Mutating a nanobody against an Enterococcus iron-sulfur cluster biosynthesis protein

The target is an Enterococcus protein of the iron-sulfur cluster biosynthesis family, or possibly one domain of it.

Target sequence: MRILLDEAAKAKLLSYLGSDKVLLLTFEDGVGPYSQHAMIHMQTQFSINIISSKMEKNDYNEKIPSEIGDFWIKGYSKEELQEELRIKFNPRLSTFSLSGEGGMIDDNLGLIDFTKN

The binder, a nanobody of 120 residues, starts as: EVQLVESGGGLVQAGGSLRLSCAASGFLPGILARTWYRQAPGKEREWVAAILSSGSTVYADSVKGRFTISRDNSKNTVYLQMNSLKPEDTAVYYCNVVKLRGSERVEDYWGQGTQVTVSS

Modelled complex:
Amino acid sequence: MRILLDEAAKAKLLSYLGSDKVLLLTFEDGVGPYSQHAMIHMQTQFSINIISSKMEKNDYNEKIPSEIGDFWIKGYSKEELQEELRIKFNPRLSTFSLSGEGGMIDDNLGLIDFTKN
Amino acid sequence: EVQLVESGGGLVQAGGSLRLSCAASGFLPGILARTWYRQAPGKEREWVAAILSSGSTVYADSVKGRFTISRDNSKNTVYLQMNSLKPEDTAVYYCNVVKLRGSERVEDYWGQGTQVTVSS
């Protein structure tokens, strides 16, 4: 599996990254400390999270390489993902999207920075 | 290990121009972005402009049309051309590198900063 990013997504995410930061791709199923809510309808939802290297990530036991470093995932959530993932950012709407070779996965992919309290 | 040295700061009148330089030393594989930040006294550090490894440039709204980021890869140097300077541009300007070390590590490096003062 790999994640490709458009240039806008790279620019946006790199402004949050640094030596003590870790990227997550969180399946929003209500499991673990960083899922903000369970899926409301049978619609798949994810979020991008920034955490500190000191913060707990026990549930995040698998990783997906990208151009900007690894995204850690809850390993079972790969059943909702594909081999070639793409993250895009629309700066006008301040929204991300997640797609794969089979099409759109989440057209409103959130970004939550947990290092800012 | 990467070391960054900023230069080109100084005192300038409003409407004037300055060109900042950020020279990097060391072997720089895995660079993701080179970025200028600034910090005015008593304020948080503010993102200003970045050049990605692809050559794509991105600017904060407050500097668009006035500032231009560029690079010379043969000298491992990034520049910030600052035109139409305003007193609110007064700050210490820092250069930053974000790079990938190995497959999973994102590291950042900072210069010591160069003072820019814009007088009215």
């Amino acid at each position: 599996m790999r994640i490709l990013l458009d240039e806008a997504a790279k620019a946006k995410l790199l402004s949050y990254l640094g030596s003590d930061k870790v990227l997550l791709l969180t399946f929003e199923d209500g499991v673990g400390p960083y899922s903000q809510h369970a899926m409301i309808h049978m619609q798949t939802q994810f979020s991008i999270n920034i955490i500190s290297s000191k913060m707990e990530k026990n549930d995040y036991n698998e990783k997906i390489p990208s151009e900007i470093g690894d995204f850690w995932i809850k390993g079972y959530s790969k059943e909702e993902l594909q081999e070639e993932l793409r993250i895009k950012f629309n700066p006008r709407l301040s929204t991300f999207s997640l797609s794969g070779e089979g099409g759109m996965i989440d057209d409103n992919l959130g970004l939550i920075d947990f290092t800012k309290n | 290990e990467v070391q960054l040295v900023e230069s080109g700061g100084g005192l300038v009148q409003a409407g004037g121009s300055l060109r900042l330089s950020c020279a990097a030393s060391g072997f720089l594989p895995g660079i993701l972005a080179r970025t200028w930040y600034r910090q005015a006294p008593g304020k948080e550090r503010e993102w200003v402009a970045a050049i990605l490894s692809s050559g794509s440039t991105v600017y904060a709204d407050s500097v668009k049309g006035r500032f231009t980021i560029s690079r010379d890869n043969s000298k491992n140097t990034v520049y910030l051309q600052m035109n139409s300077l305003k007193p609110e541009d007064t700050a210490v300007y820092y250069c930053n590198v974000v790079k990938l070390r190995g497959s999973e590590r994102v590291e950042d490096y900072w210069g010591q900063g160069t003072q820019v003062t814009v007088s009215s």

The site on the target takes in a helix bearing Glu7, Ala11 and Leu14, the following loop from Leu17 to Ser19, and a stretch of strand and loop from Lys63 to Asp70. Numbering is sequential along each chain and follows no antibody scheme. Every structure and outcome here is a computed prediction, untested by experiment. Each trial is compared with the parent sequence, the best design up to that point, and a mutation is carried forward only where stated.

1. Q: Suppose L52R is swapped into CDR2. Is that a predicted upgrade for binding? A: No, a large predicted downgrade. Binder Leu52 rests against Ala11 on the target helix, whereas the arginine variant cannot be placed with confidence. A small nonpolar patch probably offers little to a long, charged side chain.

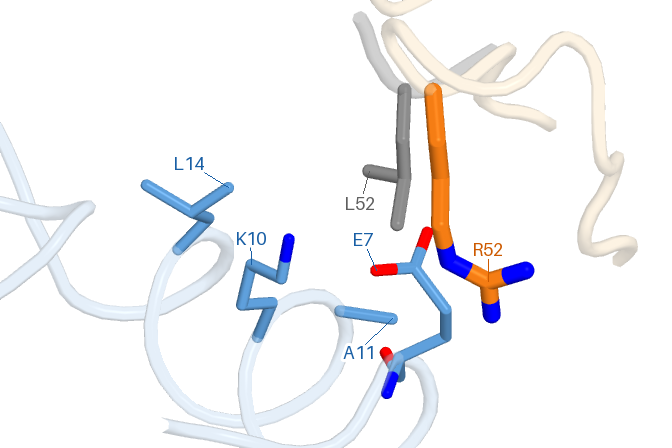
L52R is laid onto the parent's pose near target Glu7, Lys10, Ala11 and Leu14, with the old side chain gray, the new one orange and target residues blue. Dashes in these pictures mark polar contacts in a single prediction; only those that persist from model to model count as bonds in the text.

2. Q: Does S54T, in CDR2, give the target a stronger predicted partner than the parent sequence? A: No, it is predicted to be a weaker one. Binder Ser54 hydrogen-bonds to target Glu7. Threonine keeps that bond and adds packing against the glutamate, while binder Trp47 gains contact with target Ser15. These contacts do not explain the decline.

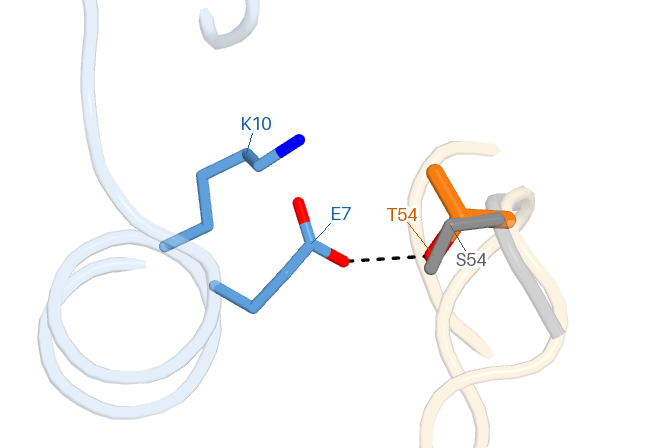
S54T is shown with target Glu7 and Lys10.

3. Q: Is the L100Y variant predicted to be a stronger binder? A: No, it is modelled as much weaker. Leu100 in the binder's CDR3 only grazes the target loop at Glu67, Ile68 and Gly69, and with tyrosine no reliable complex emerges. The light contact may leave too little room for a rigid aromatic ring.

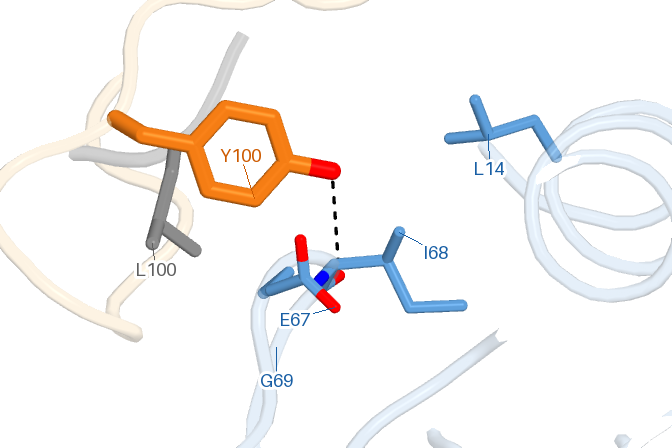
L100Y is shown with target Leu14, Glu67, Ile68 and Gly69.

4. Q: What is the predicted binding consequence of L32F? A: Greatly reduced binding in the prediction. Leu32 in the binder's CDR1 nestles against target Leu14 and Ile68, spanning the helix and a loop. Phenylalanine is also hydrophobic, yet the variant has no dependable binding position, which suggests that size and shape matter here.

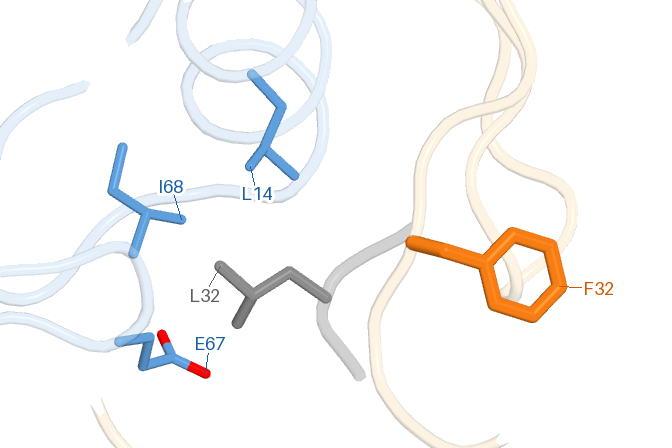
L32F appears beside target Leu14, Glu67 and Ile68.

5. Q: If the binder carries P29D, is its binding expected to get stronger? A: Yes, it is predicted to strengthen. Neither proline nor aspartate at this CDR1 position keeps up any contact with the target, so the contacts leave the gain unexplained. A change in loop flexibility or overall charge is one possibility. P29D joins the parent sequence.

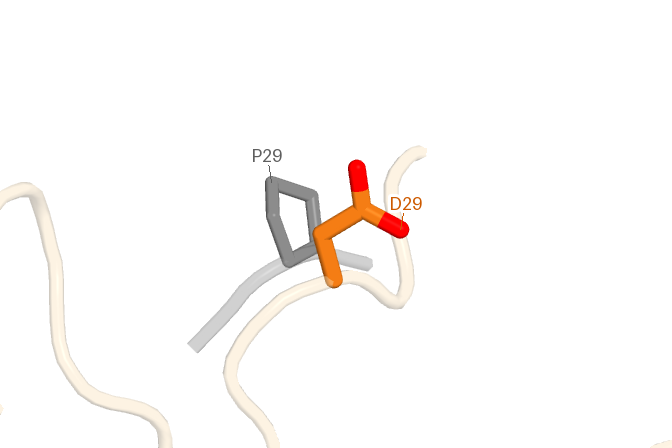
P29D is shown with no target residue close enough to be drawn.

6. Q: Suppose L32E is swapped in. Is that a predicted upgrade? A: No, a steep downgrade in predicted binding. Binder Leu32 lies against target Leu14 and Ile68, and the glutamate variant finds no convincing fit. A carboxylate would probably have to shed water there with no polar partner to compensate.

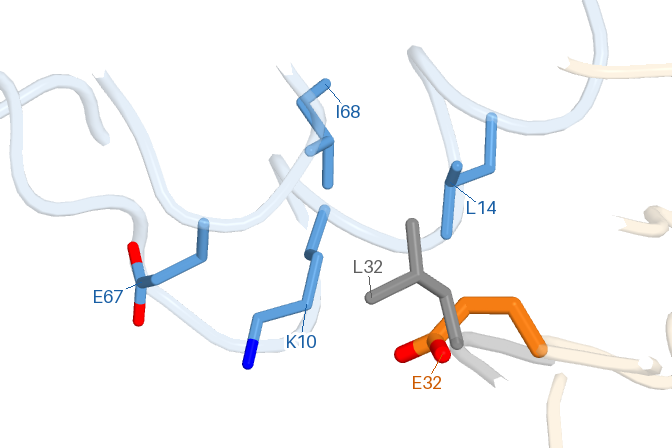
L32E is shown with target Lys10, Leu14, Glu67 and Ile68.

7. Q: Does D108N give the target a stronger predicted partner? A: No, a far weaker one by computation. Asp108 in the binder's CDR3 sits against target Gly18. Its backbone hydrogen-bonds to target Ser19, and its side chain bonds to both the backbone and side chain of that serine. Asparagine is nearly the same shape, yet leaves the complex uncertain. Exchanging an acceptor oxygen for a donor group, and losing the charge, may break this network.

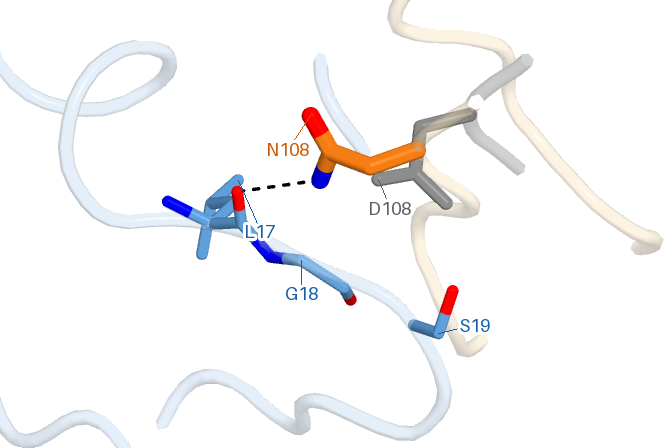
D108N is shown with target Leu17, Gly18 and Ser19.

8. Q: Is the L32S variant a stronger binder in the prediction? A: No, it is predicted to be much weaker. The variant cannot be reliably positioned, and serine is probably too short and polar to replace binder Leu32 against target Leu14 and Ile68. Together with the phenylalanine and glutamate results, this points to a need for a medium-sized aliphatic side chain.

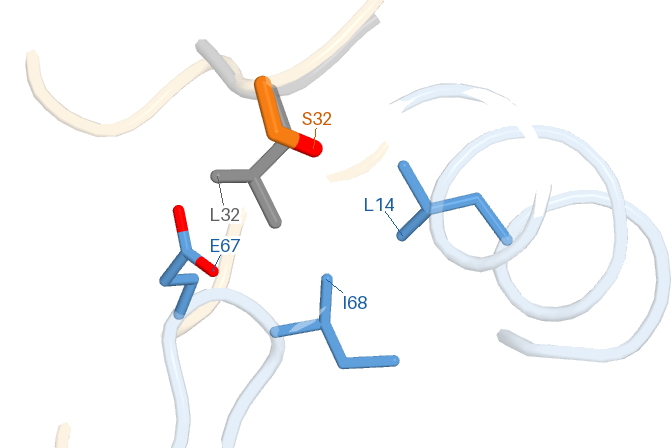
L32S is laid onto the parent's pose beside target Leu14, Glu67 and Ile68.

9. Q: What does D108P do to predicted binding? A: Predicted binding is sharply reduced. Where binder Asp108 engages target Gly18 and Ser19, proline yields no trustworthy arrangement. It lacks both the carboxylate and a backbone amide hydrogen, and it constrains the chain, so it probably cannot reproduce the bonds to Ser19.

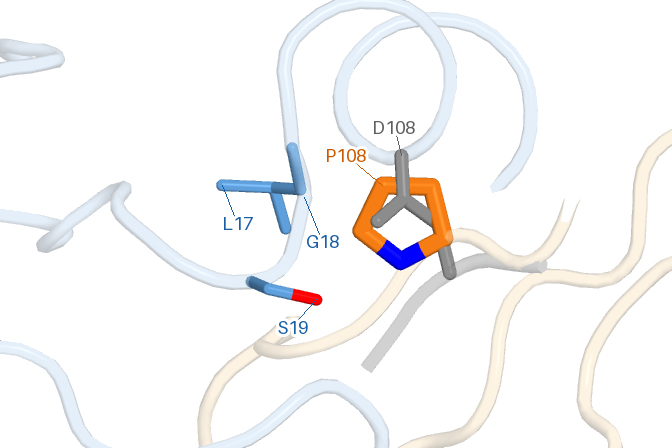
D108P is laid onto the parent's pose beside target Leu17, Gly18 and Ser19.

10. Q: If the binder carries D108L, does its modelled binding get stronger? A: No, it is predicted to weaken greatly. Leucine loses the aspartate's hydrogen bonds to target Ser19 and merely brushes Leu17 and Gly18. Binder Val106 gains a backbone bond to Ser19, binder Ala33 replaces Leu32 against target Leu14, and binder Glu104 loses its backbone bond to target Asp70. Changes this widespread suggest that Asp108 helps hold the whole interface in register.

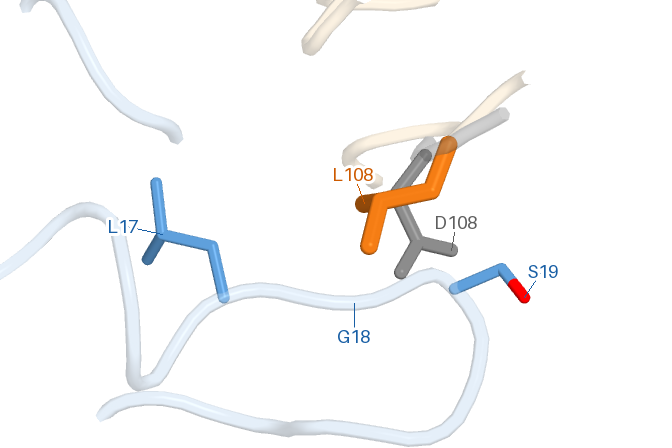
D108L appears with target Leu17, Gly18 and Ser19.

11. Q: Suppose E107D is swapped into CDR3. Is that a predicted upgrade? A: No, the prediction is more of a wash. Binder Glu107 hardly reaches target Ser19, while the shorter aspartate hydrogen-bonds to it, and binder Ser56 gains packing against target Glu7. The new bond may do little more than replace one with water. The parent sequence keeps Glu107.

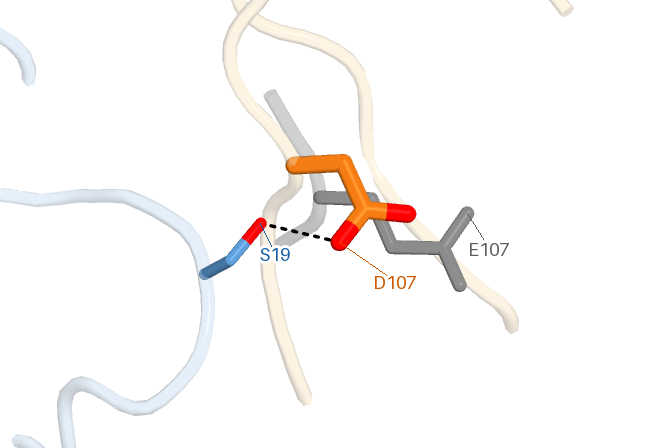
E107D is shown with target Ser19.

12. Q: Is E104I expected to give the target a stronger partner? A: No, a much weaker one is predicted. Glu104 in the binder's CDR3 forms a salt bridge with target Lys63. It also lies against target Asp70, backbone bonded to backbone, despite their like charges. With isoleucine, the binding position is unresolved. Losing the charge may matter, or a beta-branched side chain may disturb the backbone pairing; this trial cannot separate the two.

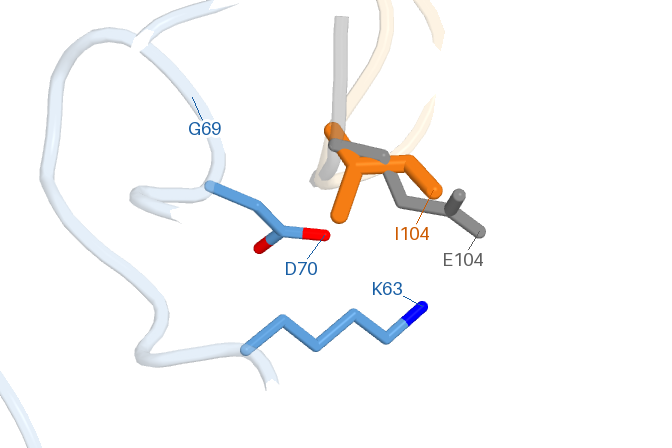
E104I is shown with target Lys63, Gly69 and Asp70.

13. Q: Is the S56R variant modelled as a stronger binder? A: No, its predicted binding is far weaker. In the current parent sequence, Ser56 of CDR2 makes only glancing contact with target Glu7. Arginine could in principle pair with that glutamate, but no credible complex results. Its bulk may outweigh any attraction between the charges.

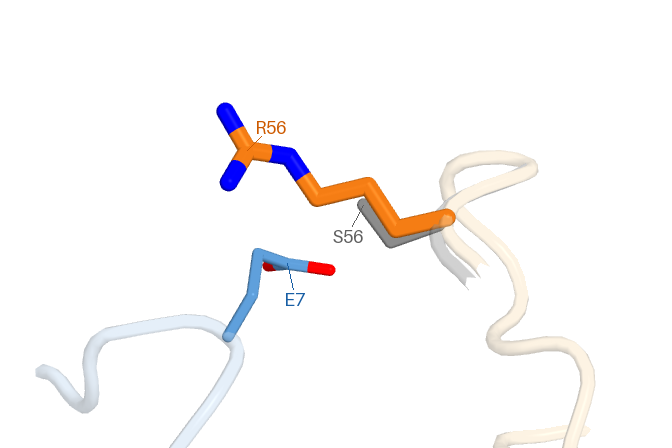
S56R is laid onto the parent's pose near target Glu7.

14. Q: What is the predicted binding consequence of V98K? A: Greatly enhanced binding in the prediction. Val98 in the binder's CDR3 scarcely meets target Leu14. Lysine lies against that leucine and hydrogen-bonds to the backbone of target Leu17. Binder Leu100 and Val106 also gain packing with target Ile68 and Leu14, respectively, while binder Glu104 loses its packing against Asp70 and binder Asp108 its bond to the Ser19 side chain. Lysine probably suits the spot because its hydrocarbon stem covers a nonpolar surface while its amine reaches a carbonyl just past the helix. V98K joins the parent sequence.

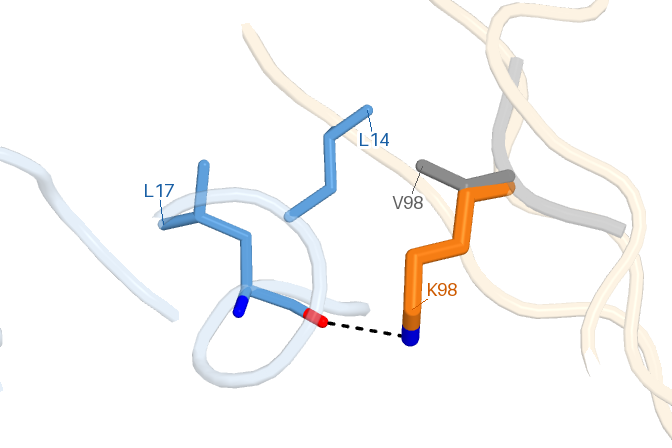
V98K is shown with target Leu14 and Leu17.

15. Q: If the binder carries K98E, is its binding predicted to get stronger? A: No, it is expected to weaken greatly. Binder Lys98 contacts target Leu14 and the Leu17 backbone, whereas the glutamate variant cannot be confidently placed. Glutamate is shorter and cannot donate a hydrogen bond to a carbonyl, which supports the idea that lysine's reach and amine matter.

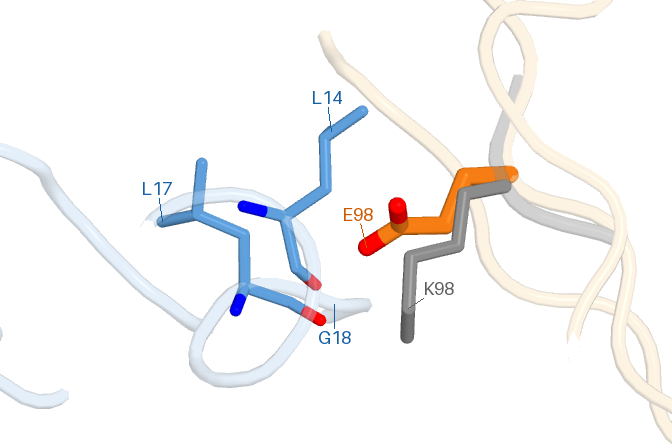
K98E is laid onto the parent's pose beside target Leu14, Leu17 and Gly18.

16. Q: Suppose V58F is swapped into CDR2. Is that a predicted upgrade? A: Yes, an upgrade in predicted binding. Binder Val58 contacts target Ala11, while phenylalanine spreads across Glu7, Ala8 and Ala11. The small alanines probably leave a shallow surface that a flat ring covers well. Elsewhere, binder Asp108 regains its bond to the target Ser19 side chain, and binder Glu104 loses its salt bridge with target Lys63, so that bridge appears dispensable here. V58F joins the parent sequence.

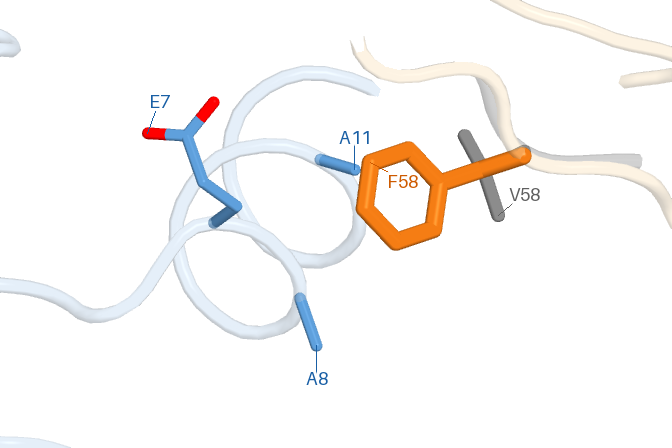
V58F is shown with target Glu7, Ala8 and Ala11.

17. Q: Does S103D give the target a stronger predicted partner? A: No, it is computed to be about equivalent. Serine and aspartate at this CDR3 position both just skim target Gly69 and Asp70. The side chain probably stays mostly in water, where an added charge matters little. The parent sequence keeps Ser103.

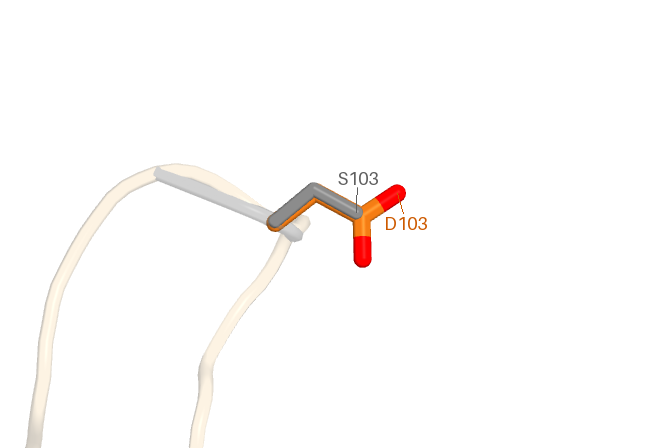
S103D is shown with no target residue near enough to be drawn.

18. Q: Is the D108T variant predicted to be a stronger binder? A: No, it is modelled as weaker. Threonine keeps the bond from its own backbone to target Ser19, but loses the aspartate's side-chain bonds and its contact with target Gly18. Binder Lys98 gains a bond to the target Leu14 backbone, while binder Tyr37 loses one to the target Ser15 backbone. As with the other replacements here, the missing carboxylate is a likely cause. The drop is milder, but the parent sequence has also changed, so threonine itself may not be the reason.

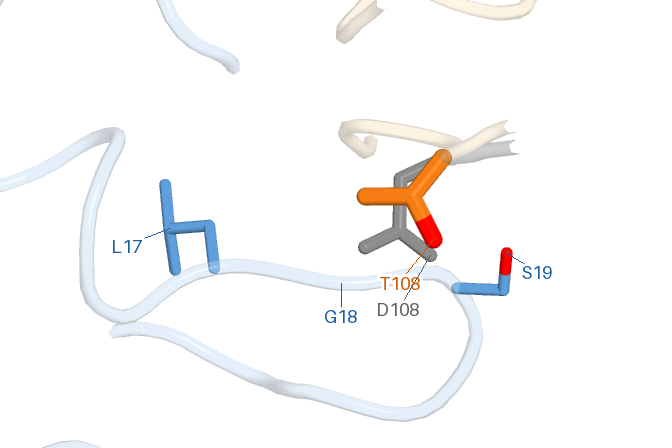
D108T is shown with target Leu17, Gly18 and Ser19.

19. Q: What does S56D do to predicted binding? A: Predicted binding is essentially unaltered. In this parent sequence, binder Ser56 hydrogen-bonds to target Glu7. Aspartate gives up that bond and leans against the glutamate, bringing like charges close. The packing may offset the repulsion, and comparison with arginine suggests that a compact side chain matters more than the bond. The parent sequence keeps Ser56.

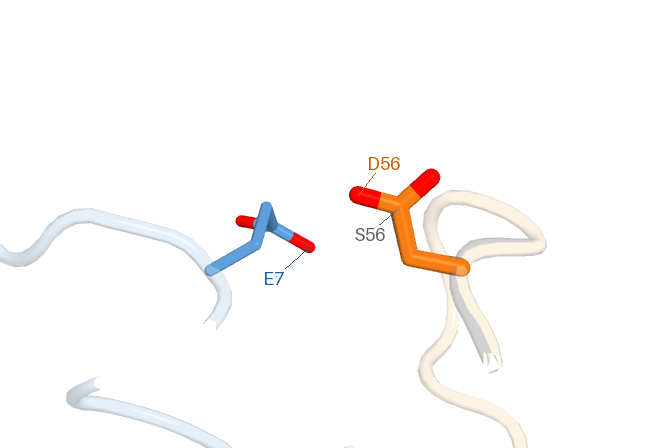
S56D is shown with target Glu7.

The best design overall is P29D+V58F+V98K. It is predicted to bind far better than the starting nanobody, and its interface is modelled with confidence.

Final sequence: EVQLVESGGGLVQAGGSLRLSCAASGFLDGILARTWYRQAPGKEREWVAAILSSGSTFYADSVKGRFTISRDNSKNTVYLQMNSLKPEDTAVYYCNVKKLRGSERVEDYWGQGTQVTVSS

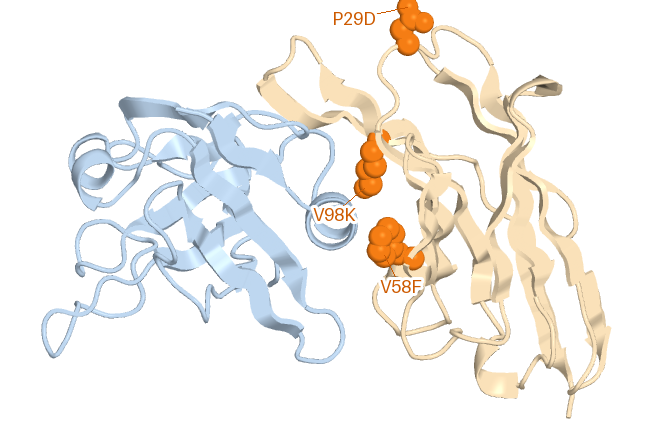
The whole final complex has the target in pale blue and the binder in pale orange, with side chains that differ from the start as orange spheres.

The predictions favor a binder that covers the target's nonpolar surface with well-fitted side chains. Binder Leu32 meets target Leu14 and Ile68, supported by binder Leu100 against Ile68 and Val106 against Leu14 and Leu17. Binder Leu52 and an aromatic ring at position 58 cover the helix around target Ala11, while binder Ser54 and Ser56 offer small hydrogen-bonding groups to target Glu7. The binder's framework residues Tyr37 and Trp47 meet target Ser15.

At the loop after the helix, the predictions favor specific polar partners: lysine at binder position 98 for the target Leu17 backbone, and aspartate at 108 for target Gly18 and Ser19. They also prefer glutamate to isoleucine at binder position 104, whose backbone pairs with target Asp70, and aspartate to proline at 29, for reasons the contacts do not reveal.

The changes to avoid in the binder, by these predictions, are an aromatic, charged or small polar residue at 32, arginine at 52 or 56, threonine at 54, glutamate at 98, tyrosine at 100, and loss of the aspartate at 108. Aspartate at 56, 103 or 107 is tolerated but brings no predicted gain.